The chemical problem at this site is to cover a surface of mixed character. Proline- and glycine-rich loops offer small nonpolar faces and exposed backbone, while a neighbouring helix and strand mix aliphatic side chains with arginines. A binder must bury the former without stranding polar groups away from water. The target is a GNAT family N-acetyltransferase from Streptosporangiales, and the binder is a 63-residue minibinder.

Target sequence: MTTALLADLVDDAGLFPPTSLPMRDALARHLADADAGSPVLTHRFLCPTSRLDDLRRHLPDRPLRLGLIVDGPGEPDLTGLPGVTVDTVEVRLPSGPVPPQRNHPDAPAEPEGLASASARRLAPWLPEGARLFVEVTPDALPMWTEPGVGLKVRCGGLEPKAFPSAHLLGHFIRYCARHGVPFKATAGLHHAVRHPDPSFGVYRHGFLNLLLATCAAVEDRDPVPVLELGDPAQLVRLARAVSPPEARRARALFVCYGSCNTAAPLDDLAELGLIDRPAAAGAGAERTA

Starting binder: MSAYDFYDDNGELDIAKFAEYLEERYPGPEHEELREWAIEYAKQTKDPEEVNAILAFAFIVLR

Here is the predicted structure of the unmutated complex.
């Protein structure tokens, strides 16, 4: 049984580390996942703009929903992609200081936040119907007022410092709830439940923790205690208590996250008893770009 | 193209190649501050993904 809480939750990040599937294998798995038809998967294929030529060479003879990850200079060439619908675009911004934009003839008279400026400048370029998500660091959140643009938060990575604290993630989630800003999460969300990773000396965030913390935040409750839960039984109890209206409000904010292993989240949710056990697919999990 | 195209086999940034690309793509005195910032930022990071963010930023601000 798939609830409003869990539907359309997981993007296919199979091209991204550590799995880093070759394009042909990533597309084959994506299509196999689509044939299996899990409602938990979005069935959106994440592709960096630097790999679009490779995608053209392996393009399946079937419709494909695409999420673009901007990872290079210049306007991406979206020609030669029959049957492809681009419905998300994601961009990562520099983490350090950037130069002021006072030299441009179109620069606003007052300084604006980098995420807001990026959204305004990218809007004319976006494929029709595509949603933009701008990756930000959760310790430098903008005064966000641009309608229809979302944020992206990185929840882990290849180094301990890439893992934001539960307090910092809680701050980000509360910010999104207060301003009505949709968000995606990425990286380090290998499992449903928060757990220690002794090799990094960190706790890895759970995607179910983030989802239920978002439920708390939309009801003006503190998300941090939910982010910090390590007990699977307690998280399952919280998940089953979420009403359909609460789930819809939370999912309007927490749109989805990317996983390099599309089987792992299904396995976790089935083991928790939150969905029926699906047919097996690829294994592994990792950060996305 | 991505940031990885500017790194040599030792994982070091080819500053001359990166600077040449920036001059070709973003010519003129009106972009000098952006080019100088991009080069200096790229020198200070060993992460090609931060260089990708620099290039995406340049694309965005010049639209």
């Amino acid at each position: 049984m798939t609830t409003a809480l869990l539907a359309d939750l997981v993007d296919d990040a199979g091209l991204f580390p550590p799995t880093s599937l070759p394009m042909r294998d990533a597309l084959a798995r994506h299509l196999a996942d689509a044939d299996a038809g899990s409602p938990v998967l979005t069935h959106r294929f994440l592709c960096p703009t630097s790999r679009l030529d490779d995608l053209r060479r392996h393009l399946p003879d079937r419709p494909l929903r695409l999420g673009l990850i901007v990872d290079g200079p210049g306007e991406p060439d979206l020609t030669g992609l029959p049957g492809v619908t681009v419905d998300t675009v994601e961009v990562r911004l520099p983490s350090g200081p950037v130069p002021p934009q006072r030299n441009h003839p179109d620069a606003p008279a007052e300084p604006e936040g980098l995420a807001s400026a990026s959204a305004r400048r990218l809007a004319p370029w976006l494929p029709e119907g595509a949603r933009l998500f701008v990756e930000v660091t959760p310790d430098a959140l903008p005064m966000w007022t641009e309608p229809g643009v979302g944020l992206k938060v990185r929840c882990g990575g290849l180094e301990p410092k890439a893992f934001p604290s539960a307090h910092l993630l809680g701050h980000f989630i509360r910010y999104c709830a207060r301003h009505g800003v949709p968000f995606k999460a990425t990286a380090g969300l290998h499992h449903a439940v928060r757990h220690p990773d002794p090799s990094f000396g960190v706790y890895r965030h759970g995607f179910l923790n983030l989802l239920l913390a978002t439920c708390a935040a939309v009801e003006d409750r503190d998300p941090v205690p939910v982010l910090e839960l390590g007990d699977p039984a307690q998280l399952v109890r919280l998940a089953r208590a979420v009403s359909p209206p609460e789930a819809r409000r939370a999912r309007a904010l927490f749109v989805c996250y990317g996983s390099c292993n599309t089987a792992a989240p299904l396995d976790d949710l089935a083991e928790l008893g939150l969905i029926d056990r699906p047919a097996a697919a690829g294994a592994g999990a990792e950060r996305t770009a | 193209m991505s940031a990885y195209d500017f790194y040599d086999d030792n994982g070091e940034l080819d500053i001359a190649k990166f600077a040449e690309y920036l001059e070709e793509r973003y010519p003129g005195p009106e972009h000098e501050e952006l080019r100088e910032w991009a080069i200096e930022y790229a020198k200070q990071t060993k992460d090609p993904e931060e260089v990708n963010a620099i290039l995406a930023f340049a694309f965005i601000v010049l639209r």

All structures and binding effects described here, however plausible, are computed rather than measured. Substitutions are always in the binder, and the residues they contact belong to the target.

## Mutant 1: R63→K

The binder's terminal R63 forms a salt bridge with target E75, hydrogen-bonds to the backbone of R121 and rests against W125. With R63→K, the modelled interaction is essentially unchanged, and the starting design remains the running best. Lysine keeps the E75 and W125 contacts but loses the hydrogen bond, which suggests that the guanidinium group adds little here.

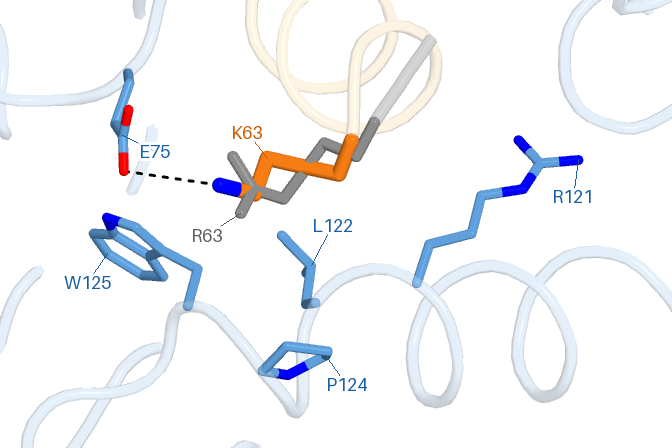
R63→K near target E75, R121 and W125, with the old side chain gray, the new one orange and target residues blue. Each close-up shows one of several predicted models, with close polar atoms joined by dashes; the discussion ignores those that don't recur across predictions.

## Mutant 2: V61→H

V61, in the binder's third helix, touches target Q101 and hydrogen-bonds to R121 through its backbone. V61→H is expected to help and is carried forward. Histidine retains Q101, reaches L114, A117, S118 and R121 on the target helix, and hydrogen-bonds to S118 and R121. A flat ring with polar nitrogens probably suits this partly polar surface better than a short aliphatic branch.

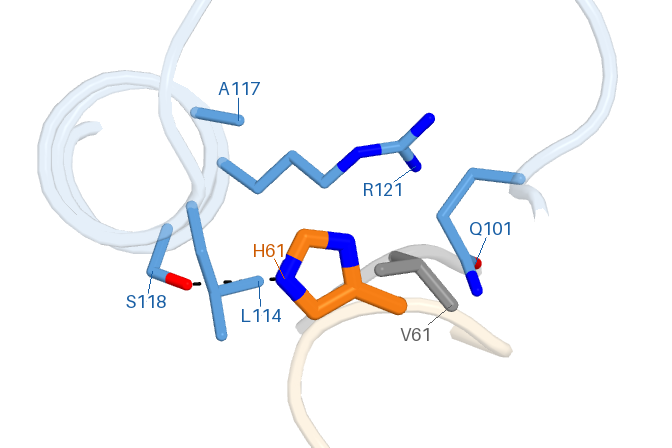
V61→H among target Q101, L114, A117, S118 and R121.

## Mutant 3: Y26→L, E50→V, F59→Y

Binder loop residue Y26 only grazes target P73. In the third helix, E50 pairs with R92 and hydrogen-bonds to S95, while F59 lies against V70, P73 through P76, and L122. With Y26→L, E50→V and F59→Y together, the modelled interaction gets much weaker, and the mutant is discarded. No reliable bound arrangement emerges. Removing polar contacts at 50 or adding a hydroxyl at 59 could be responsible, but the effects cannot be separated.

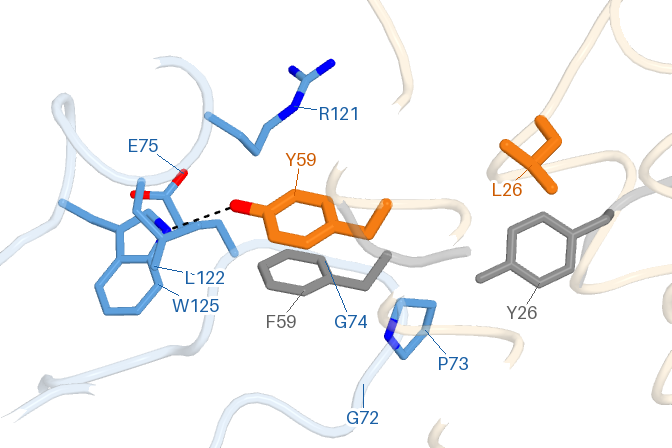
F59→Y and Y26→L near target P73, G74, E75 and L122.

## Mutant 4: F59→W

Here F59→W alone alters the ring lying between the target's P73 loop and L122. The modelled interaction gets stronger, giving a new running best. Tryptophan gives up P73 but keeps the other contacts and reaches W125. The broader indole plausibly covers more nonpolar surface, enough to outweigh the loss of binder R63's salt bridge with E75.

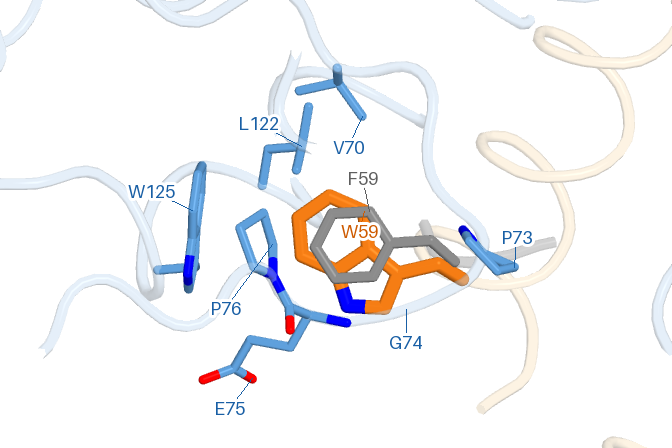
F59→W with target V70, P73 through P76, L122 and W125.

## Mutant 5: I60→R

I60→R replaces a third-helix residue that sits against target S118, R121 and L122. This is expected to hurt severely, so isoleucine stays. The binder can no longer be placed with confidence. A likely cause is that a long, charged side chain enters a hydrophobic contact beside R121, which is itself positive.

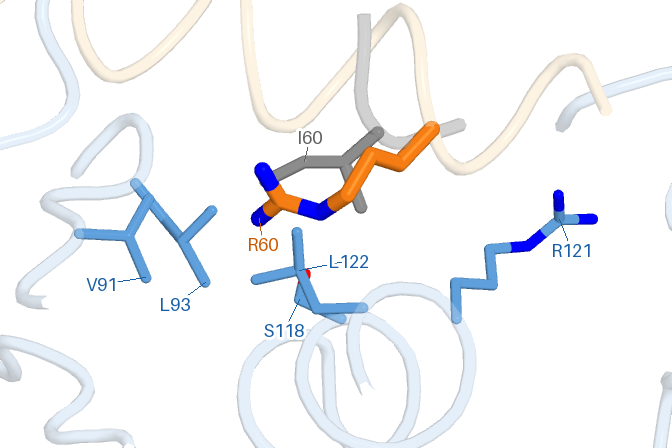
I60→R, laid onto the earlier design's pose, near target L93, S118, R121 and L122.

## Mutant 6: F57→R

One turn earlier, binder F57 nestles among target P94, V98, P99, Q101 and L114. F57→R makes the modelled interaction far weaker and is rejected. Again the binding geometry is uncertain. This mostly nonpolar pocket has no acidic partner for arginine, so burying the charge is probably costly.

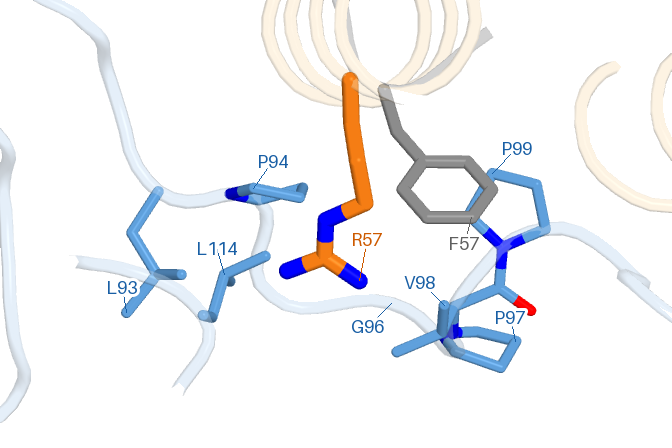
F57→R among target L93, P94, V98, P99 and L114.

## Mutant 7: R63→K

R63→K returns in a running best where R63 has no persistent target contact. It is expected neither to help nor to hurt, and arginine is retained. Lysine merely brushes R121, consistent with a terminus that contributes little.

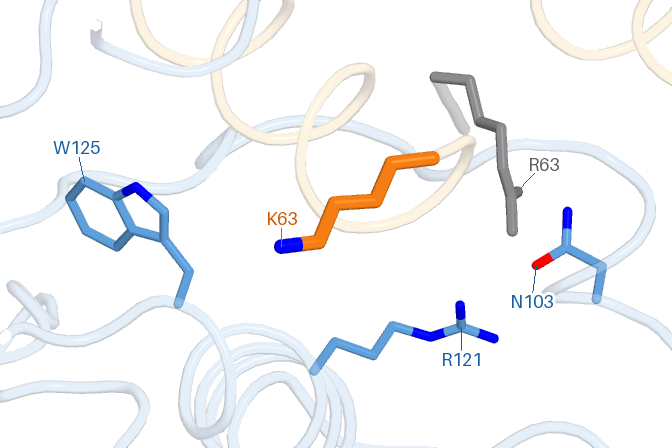
R63→K near target N103, R121 and W125.

## Mutant 8: N52→G

N52, in the binder's third helix, leans on target D71. After N52→G the modelled interaction is about the same, and the running best stands. Glycine makes no lasting contact and binder H61 stops packing against S118, so neither contact appears essential.

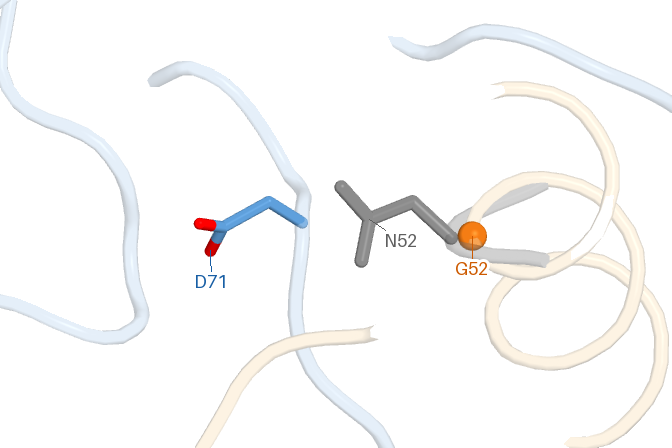
N52→G beside target D71.

## Mutant 9: R25→N, Y26→F, E50→S

Binder R25, in the first helix, skims target P73 and G74, Y26 has no stable contact, and E50 still engages R92 and S95. The combination of R25→N, Y26→F and E50→S is expected to help, and all three are kept. N25 and F26 both settle against P73, whereas S50 hardly reaches R92. The binder's second helix also gains packing on P97, P99 and P100. Better coverage of the prolines may offset the lost salt bridge and hydrogen bonds, although no single substitution can be credited.

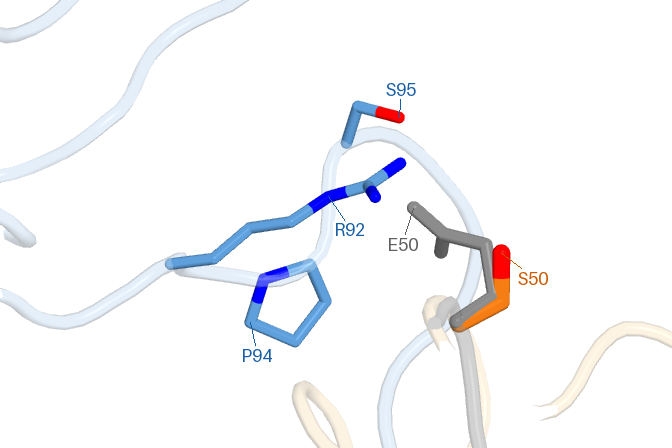
E50→S beside target R92, P94 and S95.

## Mutant 10: E33→D, F57→W, L62→K

E33, in the binder's second helix, touches target P100 and pairs with R102. F57 occupies its pocket, and L62 contacts P99, Q101 and H104. The modelled interaction gets weaker with E33→D, F57→W and L62→K, which are not adopted. Aspartate keeps the salt bridge but loses P100, tryptophan touches the same residues as phenylalanine, and lysine only grazes Q101. Reduced packing at 33 and 62 is a possible cause, though a poorer fit of the indole cannot be excluded.

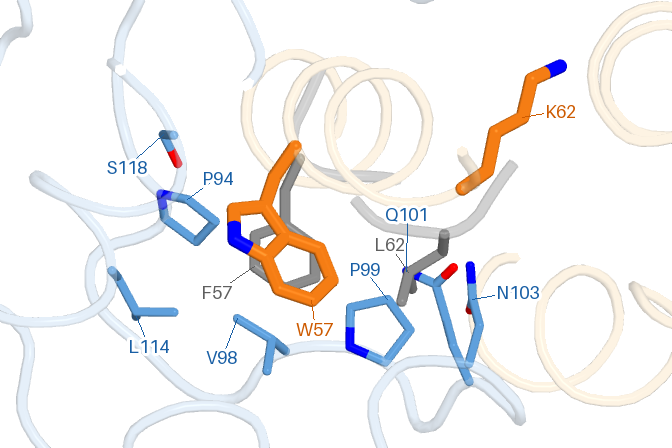
F57→W and L62→K near target P94, V98, P99, Q101 and L114.

## Mutant 11: F57→I, L62→A

F57→I and L62→A again alter the residue in the P94 pocket and the leucine lying along target P99, Q101 and H104. The pair is expected to hurt badly and is dropped. Isoleucine touches L93, P94 and P99 but misses V98, Q101 and L114, while alanine loses hold of the target. Smaller side chains apparently leave this region underfilled, despite new backbone hydrogen bonds to the target from binder W37 and Y41.

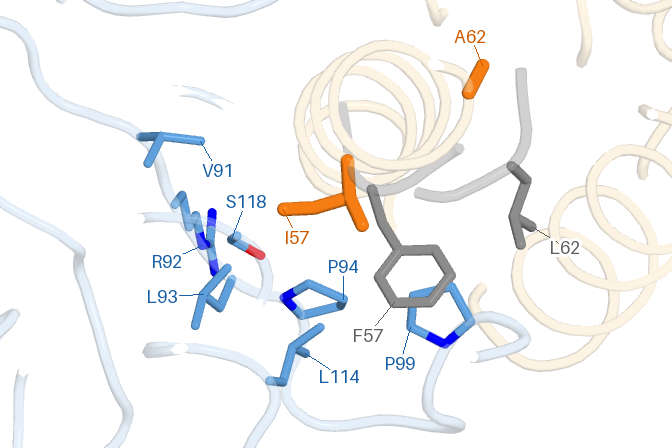
F57→I and L62→A near target L93, P94, P99 and L114.

## Mutant 12: A3→P, N52→G

A3, in the binder's opening loop, has no regular target contact, and N52 rests on D71. Combining A3→P with N52→G strengthens the modelled interaction, and this mutant becomes the running best. Proline now packs against D71, glycine lightly touches D71 and G72, and binder A56 gains V70 and G72. Since N52→G alone was neutral in an earlier background, the proline may be the main contributor, or it may use space that glycine frees.

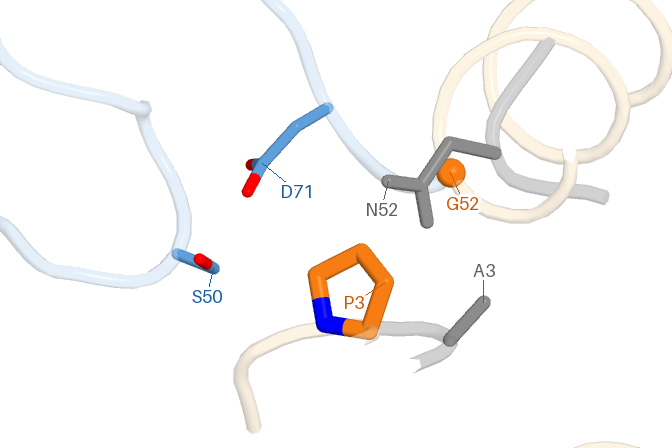
N52→G and A3→P near target S50 and D71.

## Mutant 13: F57→Y, W59→Y, H61→D

In the third helix, F57 fills the pocket between target L93 and L114, W59 spans P73 through E75 and L122, and H61 engages H104, A117, S118 and R121. With F57→Y, W59→Y and H61→D, the modelled interaction weakens sharply, so none is carried forward. Y57 loses V98, Y59 keeps only P73 and G74, and D61 abandons A117 and S118 without forming a salt bridge to R121. Reduced packing across these positions is the likely cause, but their shares are unknown.

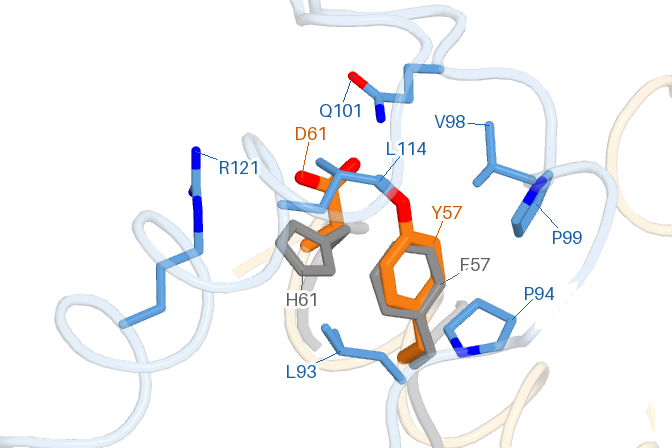
F57→Y and H61→D near target P94, P99, Q101, L114 and R121.

## Mutant 14: L34→Y, S50→Y

L34, in the binder's second helix, touches target P99, and binder S50 makes only glancing contact with R92. Together, L34→Y and S50→Y are expected to help, and both enter the running best. Y34 stays on P99. Y50 lies against R92 and P94 and restores hydrogen bonding to S95, while binder D47 gains a salt bridge with R92. Tyrosine's ring and hydroxyl seem well matched to this mixed patch, though position 34 may also contribute.

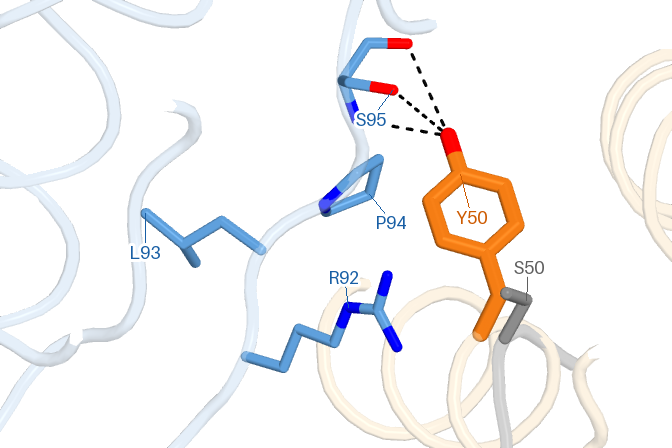
S50→Y beside target R92, L93, P94 and S95.

## Mutant 15: L55→I, A56→F

In the third helix, L55 covers target G72 and P73, and A56 touches V70. L55→I with A56→F is expected to hurt greatly and is set aside. Isoleucine keeps the same partners, and phenylalanine adds V91, L93 and L122. However, binder Y21 and F26 lose P73, and Y4 loses P17. The bulky ring may prop the binder away from these contacts, although the branched isoleucine could also disturb the helix.

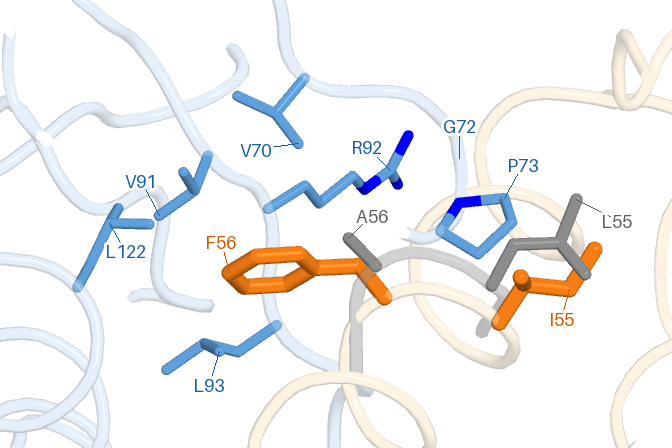
A56→F and L55→I near target V70, P73, V91, L93 and L122.

## The resulting design

Mutant 14 is the best overall, with a confidently modelled interface and a predicted interaction much stronger than at the start. It carries A3→P, R25→N, Y26→F, L34→Y, E50→Y, N52→G, F59→W and V61→H.

Final binder: MSPYDFYDDNGELDIAKFAEYLEENFPGPEHEEYREWAIEYAKQTKDPEYVGAILAFAWIHLR

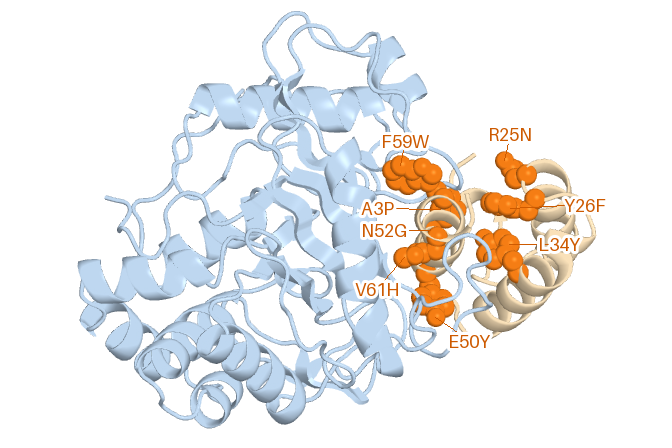
The final complex, with the target pale blue, the binder pale orange and side chains that differ from the start as orange spheres.

The predictions favor an interface centred on the binder's third helix: phenylalanine at 57 in the target's P94–L114 pocket, tryptophan at 59 between the P73 loop and W125, isoleucine at 60 against L122, and histidine at 61 hydrogen-bonding to S118 and R121. With less certainty, since these positions were tested in combinations, they favor tyrosine at 50, a small residue at 56, leucine at 62, proline at 3, and aromatic rings at 26 and 34 over target prolines.

Arginine at 57 or 60 is the clearest thing to avoid, and combinations that shrink 57 and 62, enlarge 56, or put tyrosine at 59 also fare poorly. Position 63 accepts either arginine or lysine, and 52 tolerates glycine. Overall, the predictions favor well-fitted nonpolar packing, with hydrogen bonds at its margins, over preserving any particular salt bridge.